The binder covers a patch of the target made mostly of loops: one carries an exposed tryptophan, another a tyrosine, and short helices lie beside them. The target is a phosphotyrosine protein phosphatase I domain-containing protein from Pseudomonadota, and the binder is a helical minibinder of 77 residues.

Target sequence: MLHSVFAAALFLCTANSCRSILAEAVFNHLAPVSMRAVSAGSKPCGWVHPQSLKALARAGIEQTGLYSKSQEVHAQLQPDVVITLCDNAANEPCPAYFDQAFKAHWGLADPAAQQGSEEEINAVFDQTVQIIRARVERFLQLPFNKLDTSHCVNELKLIGEITLAM

Starting binder sequence: EREILDFFAGYSKSDLEEYLRNYAEMARDLSPREREAEKRILRERLEELEEEIAQGDPRVKDALEFFQQLYDAVEAQ

The predicted pose of the binder on its target:
């Protein structure tokens, strides 16, 4: 049985340095106080990419408390949904303590792979933030108290297909 | 790894100092379990960088110093 109130989301990438950090920050910026997101990685790199922090600052999004961390720190969280943001994370085994969560893949290009000028790098990180914002806004509009399990999973999949127009 | 080394070569000292300041604030709020998990990750990065130091790349030294500062911030809490 679905809960009438969705409470916690977990965003995953392998390194927990860019995409999942951005998703956590954007989610918590937009969500009501009754909902929260956290993030983690299966192989956390030990730092948050500074361009992630700069992109959040440009977007006016609070960046306090963000760090690269292992999935195990959330072993007792019991998230309602686990969302992967990179293909490697989507292909990795999910730890058993997250088995009860709905699973979705919201794949994003890796902004840290962008080469070029500072302007080009900023643009890719800003674009990544805006895609995440669009997806989170749609997520927060979902009528979780009215959706059964299969419709919820399908809606989450459709949200992951949102990109920005040219 | 090499992506980390390239990254440090491209960032200013003030960017890294701001990062460290914010990191230290975050570290104050870690639970004991979170702190131990973070120290394990940072030790792994330090060990990897130490293995690369024989290559003589000055970016390895800079990265090593940076991760040591992160580790010290977690340990100091």
């Amino acid at each position: 049985m679905l809960h009438s109130v969705f409470a916690a989301a977990l965003f995953l990438c392998t390194a927990n340095s860019c995409r999942s950090i951005l998703a956590e920050a954007v989610f918590n910026h937009l969500a009501p106080v009754s909902m929260r997101a956290v993030s983690a990685g299966s192989k956390p790199c030990g730092w948050v990419h500074p361009q992630s922090l700069k992109a959040l600052a440009r977007a006016g999004i609070e960046q306090t408390g963000l760090y690269s961390k292992s999935q195990e720190v959330h072993a007792q969280l019991q998230p309602d949904v686990v969302i992967t943001l990179c293909d490697n994370a989507a292909n990795e085994p999910c730890p058993a303590y997250f088995d009860q969560a709905f699973k979705a893949h919201w794949g994003l290009a890796d902004p840290a792979a962008q080469q070029g000028s500072e302007e080009e790098i900023n643009a890719v990180f800003d674009q990544t933030v805006q895609i995440i914002r669009a997806r989170v806004e749609r997520f927060l509009q979902l009528p979780f108290n009215k959706l059964d399990t299969s419709h919820c999973v399908n809606e989450l999949k459709l949200i992951g297909e949102i990109t920005l127009a040219m | 790894e090499r992506e980390i080394l390239d990254f440090f070569a491209g960032y200013s000292k003030s960017d890294l100092e701001e990062y460290l300041r914010n990191y230290a604030e975050m570290a104050r709020d870690l639970s004991p379990r979170e702190r131990e998990a973070e120290k394990r990750i940072l030790r792994e990065r330090l060990e990897e960088l130490e293995e690369e130091i024989a290559q003589g790349d000055p970016r390895v030294k800079d990265a090593l110093e940076f991760f040591q500062q992160l580790y010290d911030a977690v340990e100091a809490q």

All the structures and binding changes described here are computed, with none measured at the bench. Each step makes one or more substitutions in the working design, the strongest predicted binder up to that point, and is compared with it.

Problem: What does Y19K do in the binder's second helix?

Solution: It is predicted to weaken binding sharply. Tyr19 lies against the target's Trp47, Val48 and Leu53 and hydrogen bonds to the Val48 backbone. With lysine, the binder cannot be placed reliably. A flexible, charged chain is probably a poor stand-in for a ring that covers nonpolar surface while presenting a hydroxyl to the backbone.

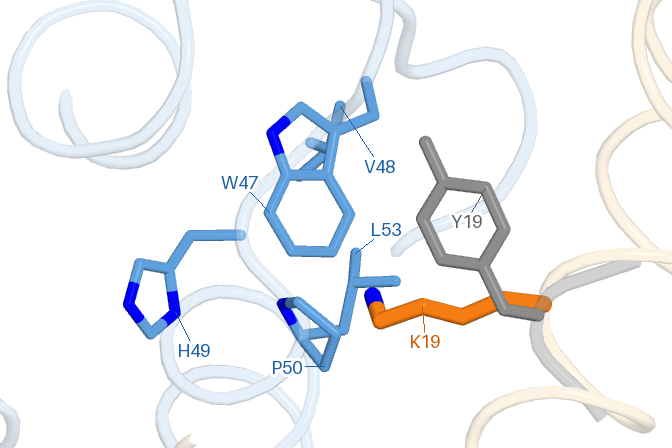
Y19K, overlaid on the earlier pose near target Trp47, Val48 and Leu53, with the old side chain gray, the new one orange and target residues blue. These views use one predicted model apiece and draw its polar contacts as dashes; the text follows the consensus of the predictions, so the two can differ.

Problem: How do F7I, M26R, R33Y and R45Q fare together?

Solution: The set is predicted to be strongly deleterious, leaving no dependable pose. The original residues span the site: Phe7 touches target Trp47 and Pro50, Met26 touches Gly65 and Tyr67, and Arg33 and Arg45 hydrogen bond to the target backbone at Glu72 and Pro44, respectively. This step cannot tell us which change matters.

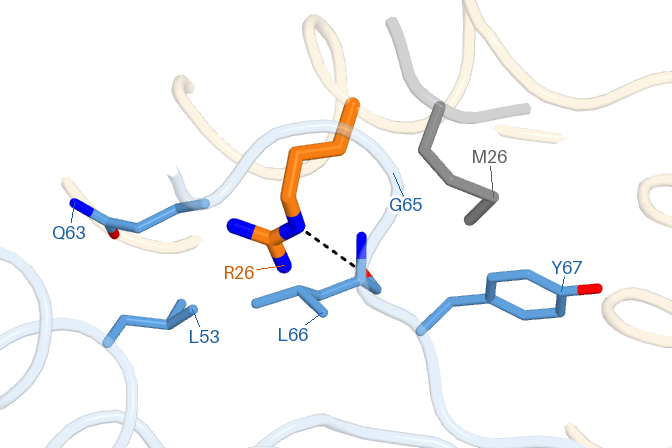
M26R beside target Gly65, Leu66 and Tyr67.

Problem: What follows from reversing a charge in the third helix with E34R?

Solution: Predicted binding falls steeply. Glu34 rests against target Val73, and the arginine variant has no convincing placement. That modest contact hardly explains the loss, though a longer, positive side chain may fit poorly near the binder's own Arg33. The starting design stays.

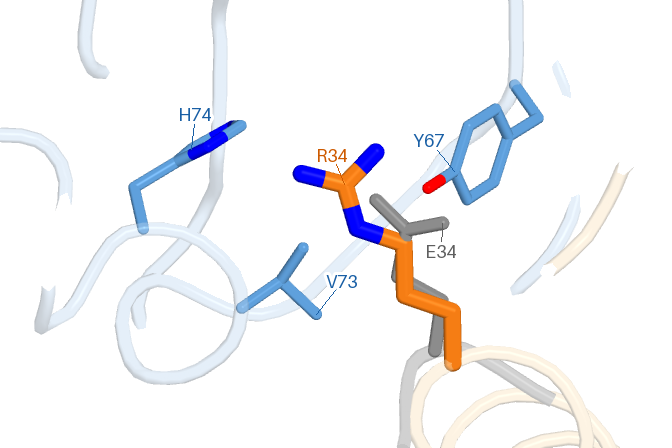
E34R near target Tyr67, Val73 and His74.

Problem: What about Y11W, in the loop after the first helix?

Solution: This substitution is predicted to strengthen binding. Tyr11 sits against target Pro50 and hydrogen bonds to Gln51. Tryptophan gives up that bond but keeps the proline contact. Proline rings stack well on aromatic faces, so the broader indole may cover this spot better. Y11W enters the working design.

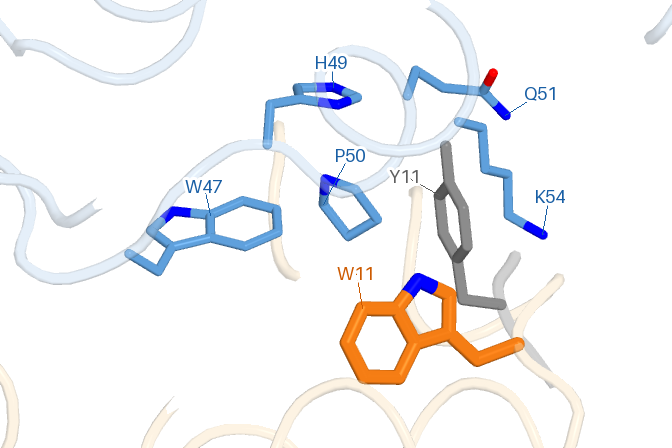
Y11W beside target Pro50 and Gln51.

Problem: How does a tryptophan do in the third helix, as R45W?

Solution: Here the prediction is much weaker binding. Arg45 hydrogen bonds to the backbone of target Pro44 and touches Cys45. Tryptophan still touches Cys45 and bonds to its backbone instead, but binder Ile41 loses target Lys69, and binder Phe67 loses Gly46. The rigid ring may be nudging its neighbors away from the target.

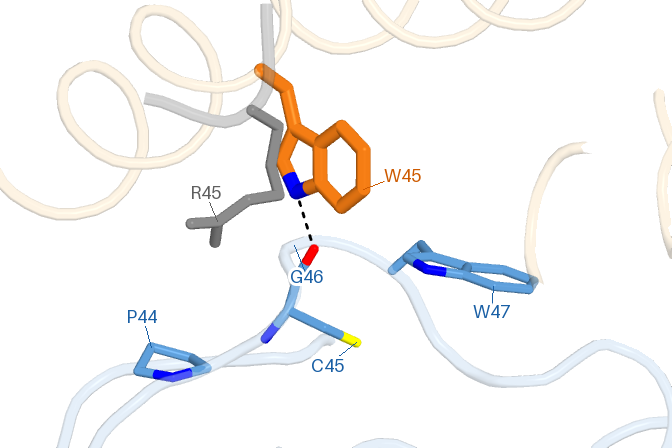
R45W next to target Pro44, Cys45 and Gly46.

Problem: Does E1D, at the binder's amino terminus, make a difference?

Solution: It is predicted to be neutral. Neither glutamate nor aspartate makes lasting contact with the target, and the charge is the same. The working design keeps Glu1.

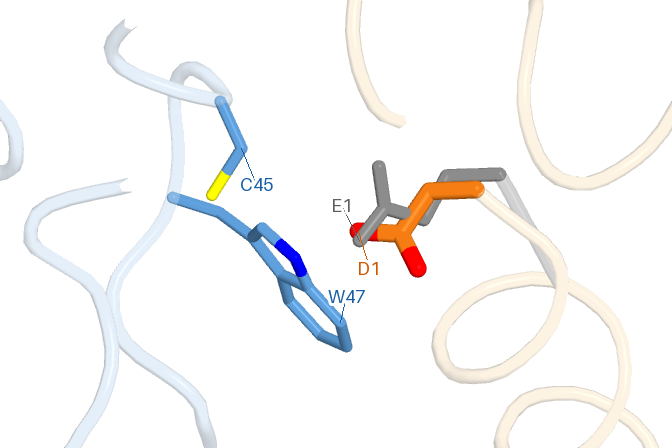
E1D with target Cys45 and Trp47.

Problem: What is the combined effect of D15N, L42R, R45M and F67L?

Solution: Binding is predicted to weaken greatly, and the pose becomes uncertain. Asp15 forms a salt bridge with target Lys54, which asparagine cannot make. Leu42, Arg45 and Phe67 line the target loop from Pro44 to Trp47. Putting a charge where Leu42 meets Gly46 could be costly, but no single cause is isolated.

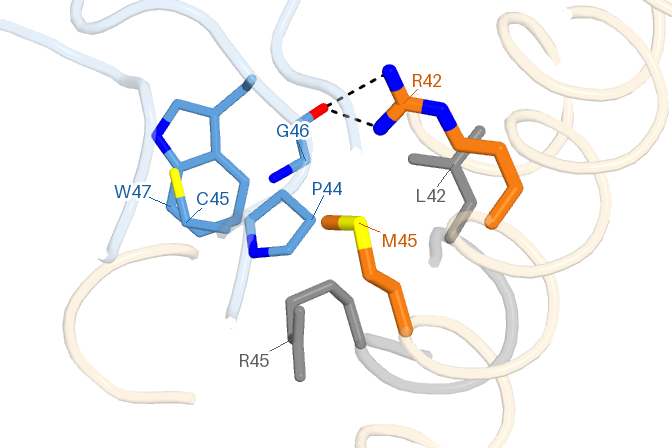
R45M and L42R along the target loop from Pro44 to Trp47.

Problem: What happens with the nonpolar set R33L, E34W, I41F and F67M?

Solution: A large loss of binding is predicted, with no trustworthy complex. Leucine cannot reproduce the hydrogen bonds from Arg33 to the backbone of target Glu72 and Val73. Larger rings replace Glu34, beside target Val73, and Ile41, beside Pro44 and Lys69, while Phe67 gives up its ring at Gly46 and Trp47. Crowding and lost contacts could both contribute.

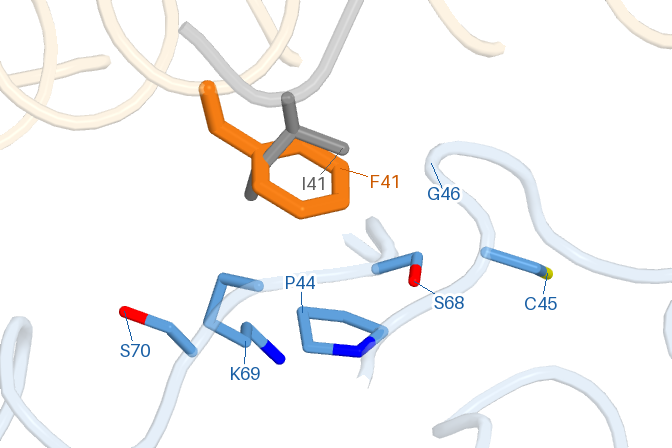
I41F near target Pro44 and Lys69.

Problem: Where do D15E, Y19M, I41E and F67Y lead?

Solution: Together they are predicted to be highly deleterious, and the binder finds no clear position. D15E keeps the charge that pairs with target Lys54, but methionine lacks the hydroxyl Tyr19 offers to the Val48 backbone. I41E brings a charge to target Pro44, and F67Y adds a polar group near Gly46 and Trp47. Any of these could be responsible.

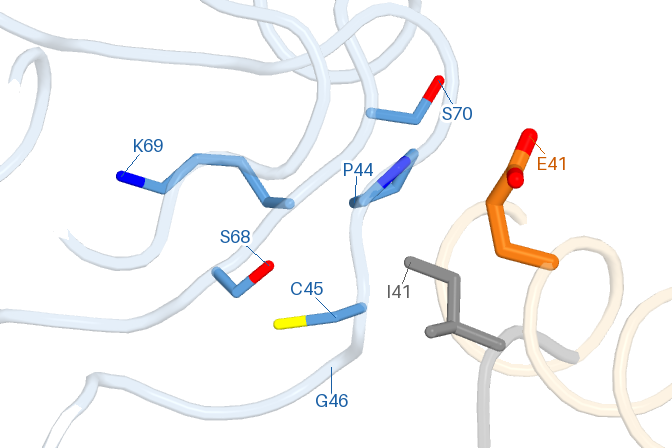
I41E near target Pro44 and Lys69.

Problem: How does the binder respond to I4M, F7I, K39L and I41V?

Solution: The combination is predicted to be beneficial and is carried forward. Met4 keeps the contact with target Trp47, while Ile7 keeps Trp47 and Pro50 and adds His49. Binder Phe8 and Trp11 now reach Trp47 too. Val41 holds target Pro44 but lets go of Lys69, and position 39 stays off the interface.

A closer fit around the target's tryptophan is a plausible explanation, though the credit belongs to the group. F7I was also in the second step, so it is evidently tolerable in other company.

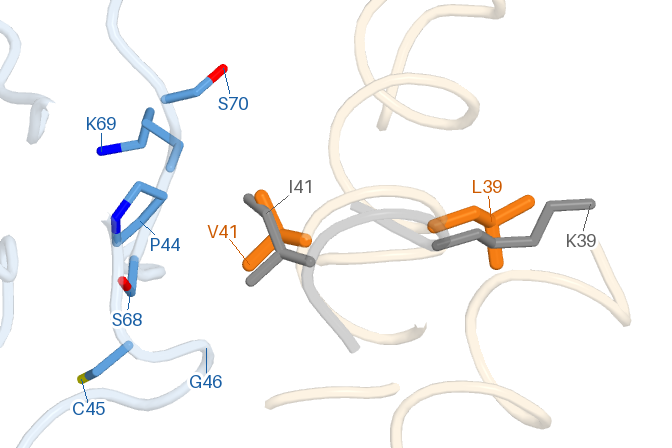
I41V and K39L, with target Pro44 and Lys69.

Problem: What comes of E1D, M4Q, E38S and E65A?

Solution: These are predicted to weaken binding and are set aside. Gln4 loses the contact Met4 makes with target Trp47, and Ser38 loses the one Glu38 makes with Tyr67. Binder positions 1 and 65 have no persistent contacts either way. The lost packing may matter, but the effects cannot be separated.

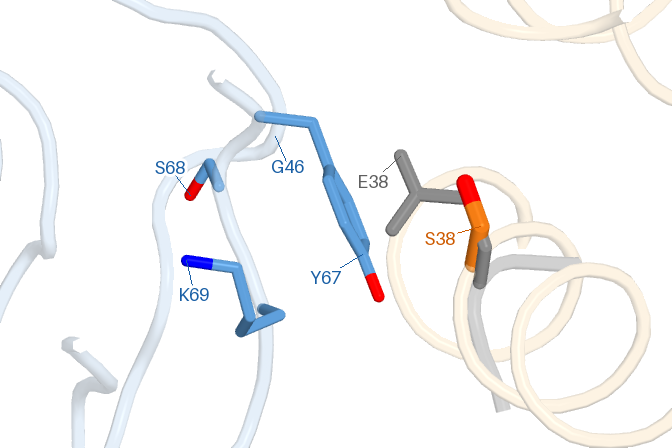
E38S beside target Tyr67.

Problem: What do E3A, R33Y, E48R and F67R do as a group?

Solution: Predicted binding drops substantially. Ala3 loses target Ala112, and Arg48 loses a faint contact with Lys43. Tyr33 engages target Glu72 and Val73 more fully than arginine did, and binder Arg45 gains a hydrogen bond to the Pro44 backbone. Arg67 bonds to the backbone of target Cys45 and Gly46, but gives up the packing of Phe67 against Gly46 and Trp47. The new hydrogen bonds may not repay the loss of nonpolar cover.

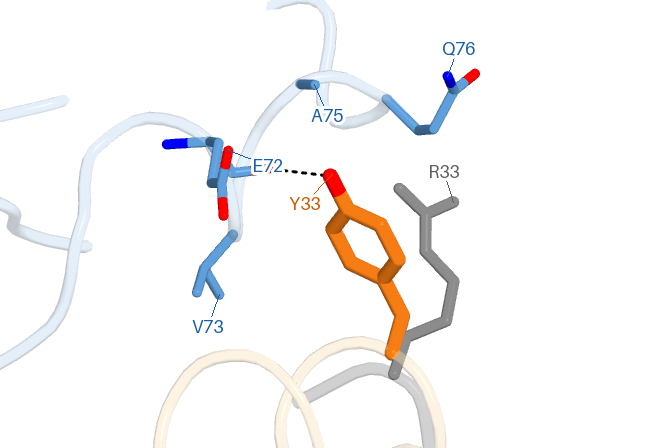
R33Y beside target Glu72 and Val73.

Problem: How about E3V, M4V, D15Q and F67Q?

Solution: This set is predicted to be severely deleterious, with no reliable docking. In the working design, Glu3 touches target Ala112, Met4 touches Trp47, and Asp15 only grazes Lys54. Glutamine replaces the Phe67 ring at target Gly46 and Trp47 with a polar amide. Phe67 is a recurring suspect, though it has never been changed alone.

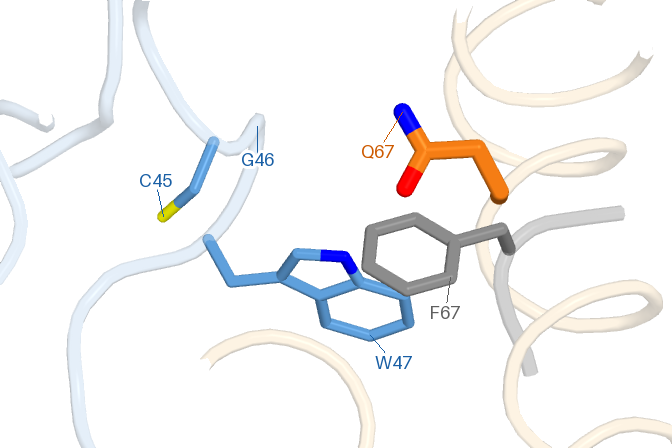
F67Q near target Cys45, Gly46 and Trp47.

Problem: What is the net result of M4A, E34A, A37I and E38D?

Solution: The prediction is essentially neutral, so the working design stands. Ile37 adds target Val73 to its Glu72 contact, and binder Arg33 gains a salt bridge with Glu72. Asp38 keeps target Tyr67, and Ala34 brushes Tyr67 and Val73 much as glutamate did. Meanwhile Ala4 and Phe8 lose target Trp47, and Ile7 loses His49 and Pro50. Gains at one end may offset losses at the other.

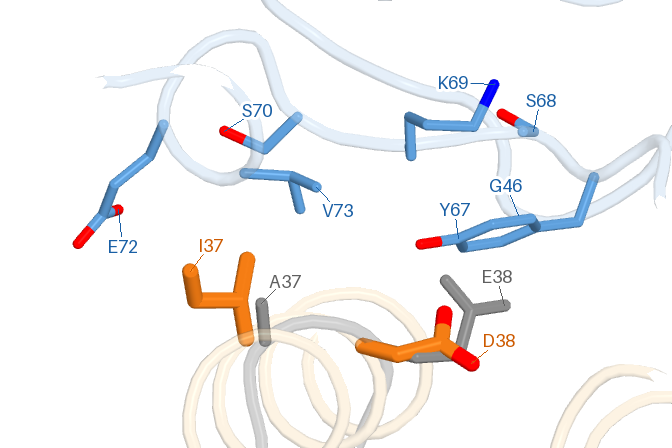
A37I and E38D near target Tyr67, Glu72 and Val73.

Problem: What does M26R do on its own in the second helix?

Solution: It is predicted to weaken binding drastically. Met26 lies across target Gly65 and Tyr67, and with arginine there the complex is no longer well defined. This flat, uncharged patch probably suits methionine better than a group that needs water or an acidic partner. M26R could therefore have been enough to cause the predicted loss in the second step.

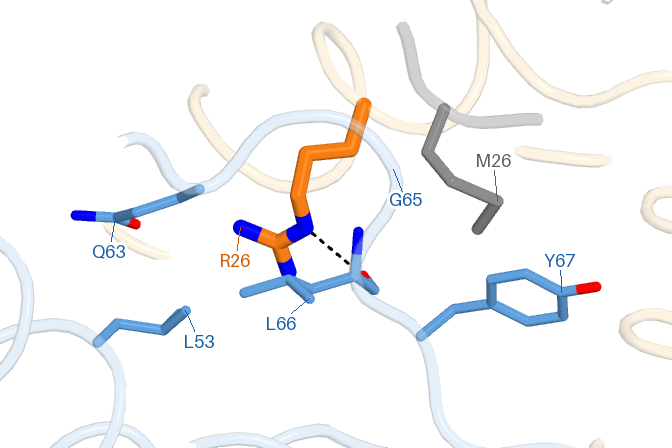
M26R beside target Gly65, Leu66 and Tyr67.

Problem: How does the design take Y23H, L30G, L42P and E44F?

Solution: The predicted effect is strongly deleterious, and no firm pose emerges. Tyr23 skims target Tyr67, Leu30 rests against it, Leu42 covers Gly46, and Glu44 lies off the interface. Glycine removes a packing side chain altogether, and proline is likely to distort the third helix, though neither is tested alone.

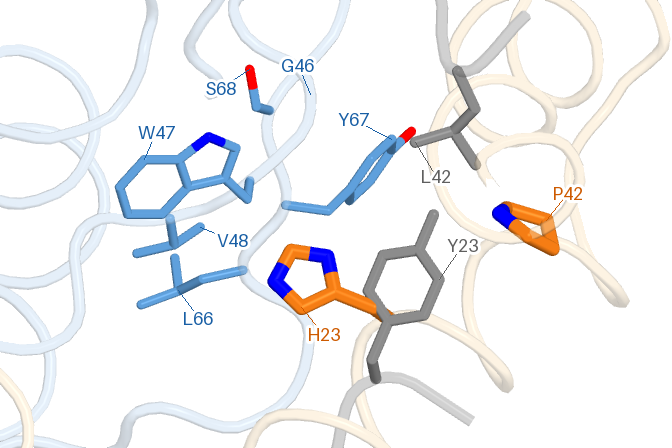
Y23H and L42P near target Gly46, Trp47 and Tyr67.

Problem: What results from F8V, S14G, E38S and L70M?

Solution: Binding is predicted to strengthen, and all four join the working design. Val8 keeps its contact with target Trp47, and Met70 reaches that ring where leucine only grazed Gly46. Position 14 remains out of contact. Ser38 releases target Tyr67, but binder Glu34 now hydrogen bonds to it. Binder Glu3 picks up target His49 as Ile7 leaves it, and Arg45 loses a hydrogen bond to the Cys45 backbone.

Extra cover on target Trp47 may help. E38S has now appeared in both a predicted gain and a predicted loss, so its own effect is unresolved.

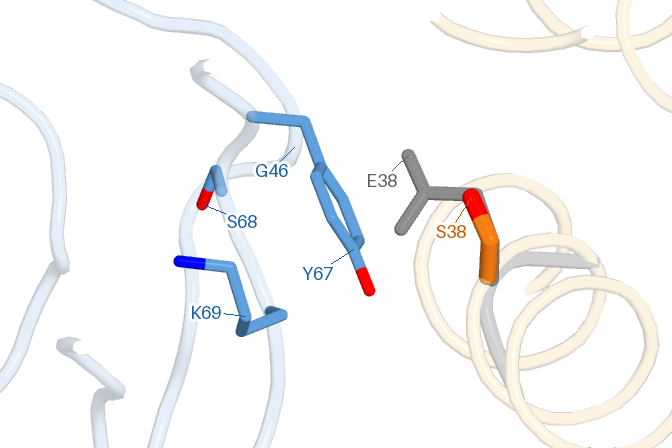
E38S beside target Tyr67 and Ser68.

Problem: What is the effect of E3D, W11Y, E34Y and F66Y?

Solution: They are predicted to weaken binding greatly, leaving the pose unresolved. Glu3 hydrogen bonds to target His49, which the shorter aspartate may not reach. E34Y removes the carboxylate that bonds to target Tyr67, and F66Y adds a hydroxyl to a ring lying against Trp47. W11Y reverses the earlier predicted gain at target Pro50, although its share of this loss is unknown.

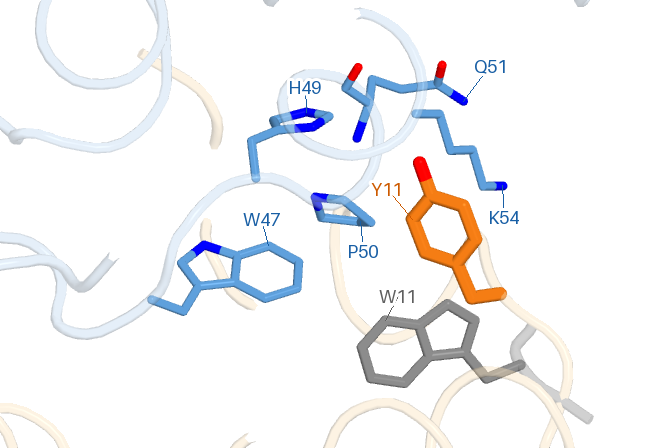
W11Y, overlaid on the earlier pose beside target Trp47 and Pro50.

The best design overall carries I4M, F7I, F8V, Y11W, S14G, E38S, K39L, I41V and L70M. Its interface is modelled with confidence, and it is predicted to bind far more strongly than the starting design.

Final binder sequence: EREMLDIVAGWSKGDLEEYLRNYAEMARDLSPREREASLRVLRERLEELEEEIAQGDPRVKDALEFFQQMYDAVEAQ

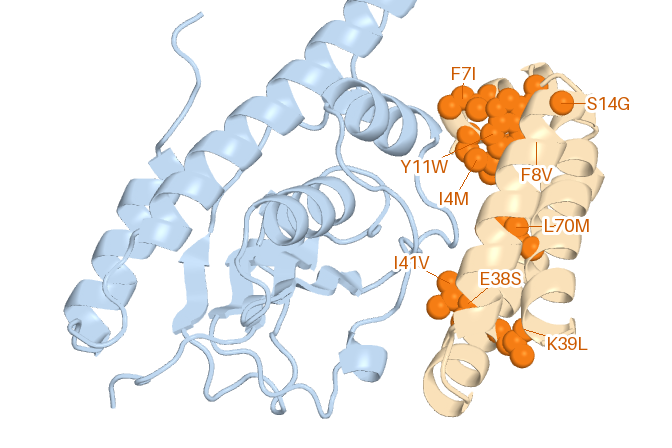
The whole final complex, with the target pale blue, the binder pale orange and side chains that differ from the start as orange spheres.

Above all, the predictions favor a nonpolar cradle for target Trp47, built from binder Met4, Ile7, Val8, Trp11, Tyr19, Phe66, Phe67 and Met70. Within it, position 11 does better with tryptophan than tyrosine against target Pro50, and Tyr19 supplies both a ring and a hydrogen bond to the Val48 backbone. Phe67 looks worth keeping, since every variant replacing it is predicted to bind much more weakly, though always with other substitutions present.

Beyond the cradle, the favored design uses aliphatic side chains: Met26 and Leu30 against target Tyr67, Val41 against Pro44, and Leu42 against Gly46. Polar contacts ring this core, with binder Glu3 meeting target His49, Glu34 meeting Tyr67, and Arg33 and Arg40 meeting the backbone and side chain of Glu72, respectively.

The clearest things to avoid are lysine at binder position 19, arginine at 26 or 34, and tryptophan at 45, each predicted to be strongly deleterious by itself. More broadly, the predictions favor closely fitted nonpolar side chains over the target's exposed rings, with charges kept to the rim where they have partners.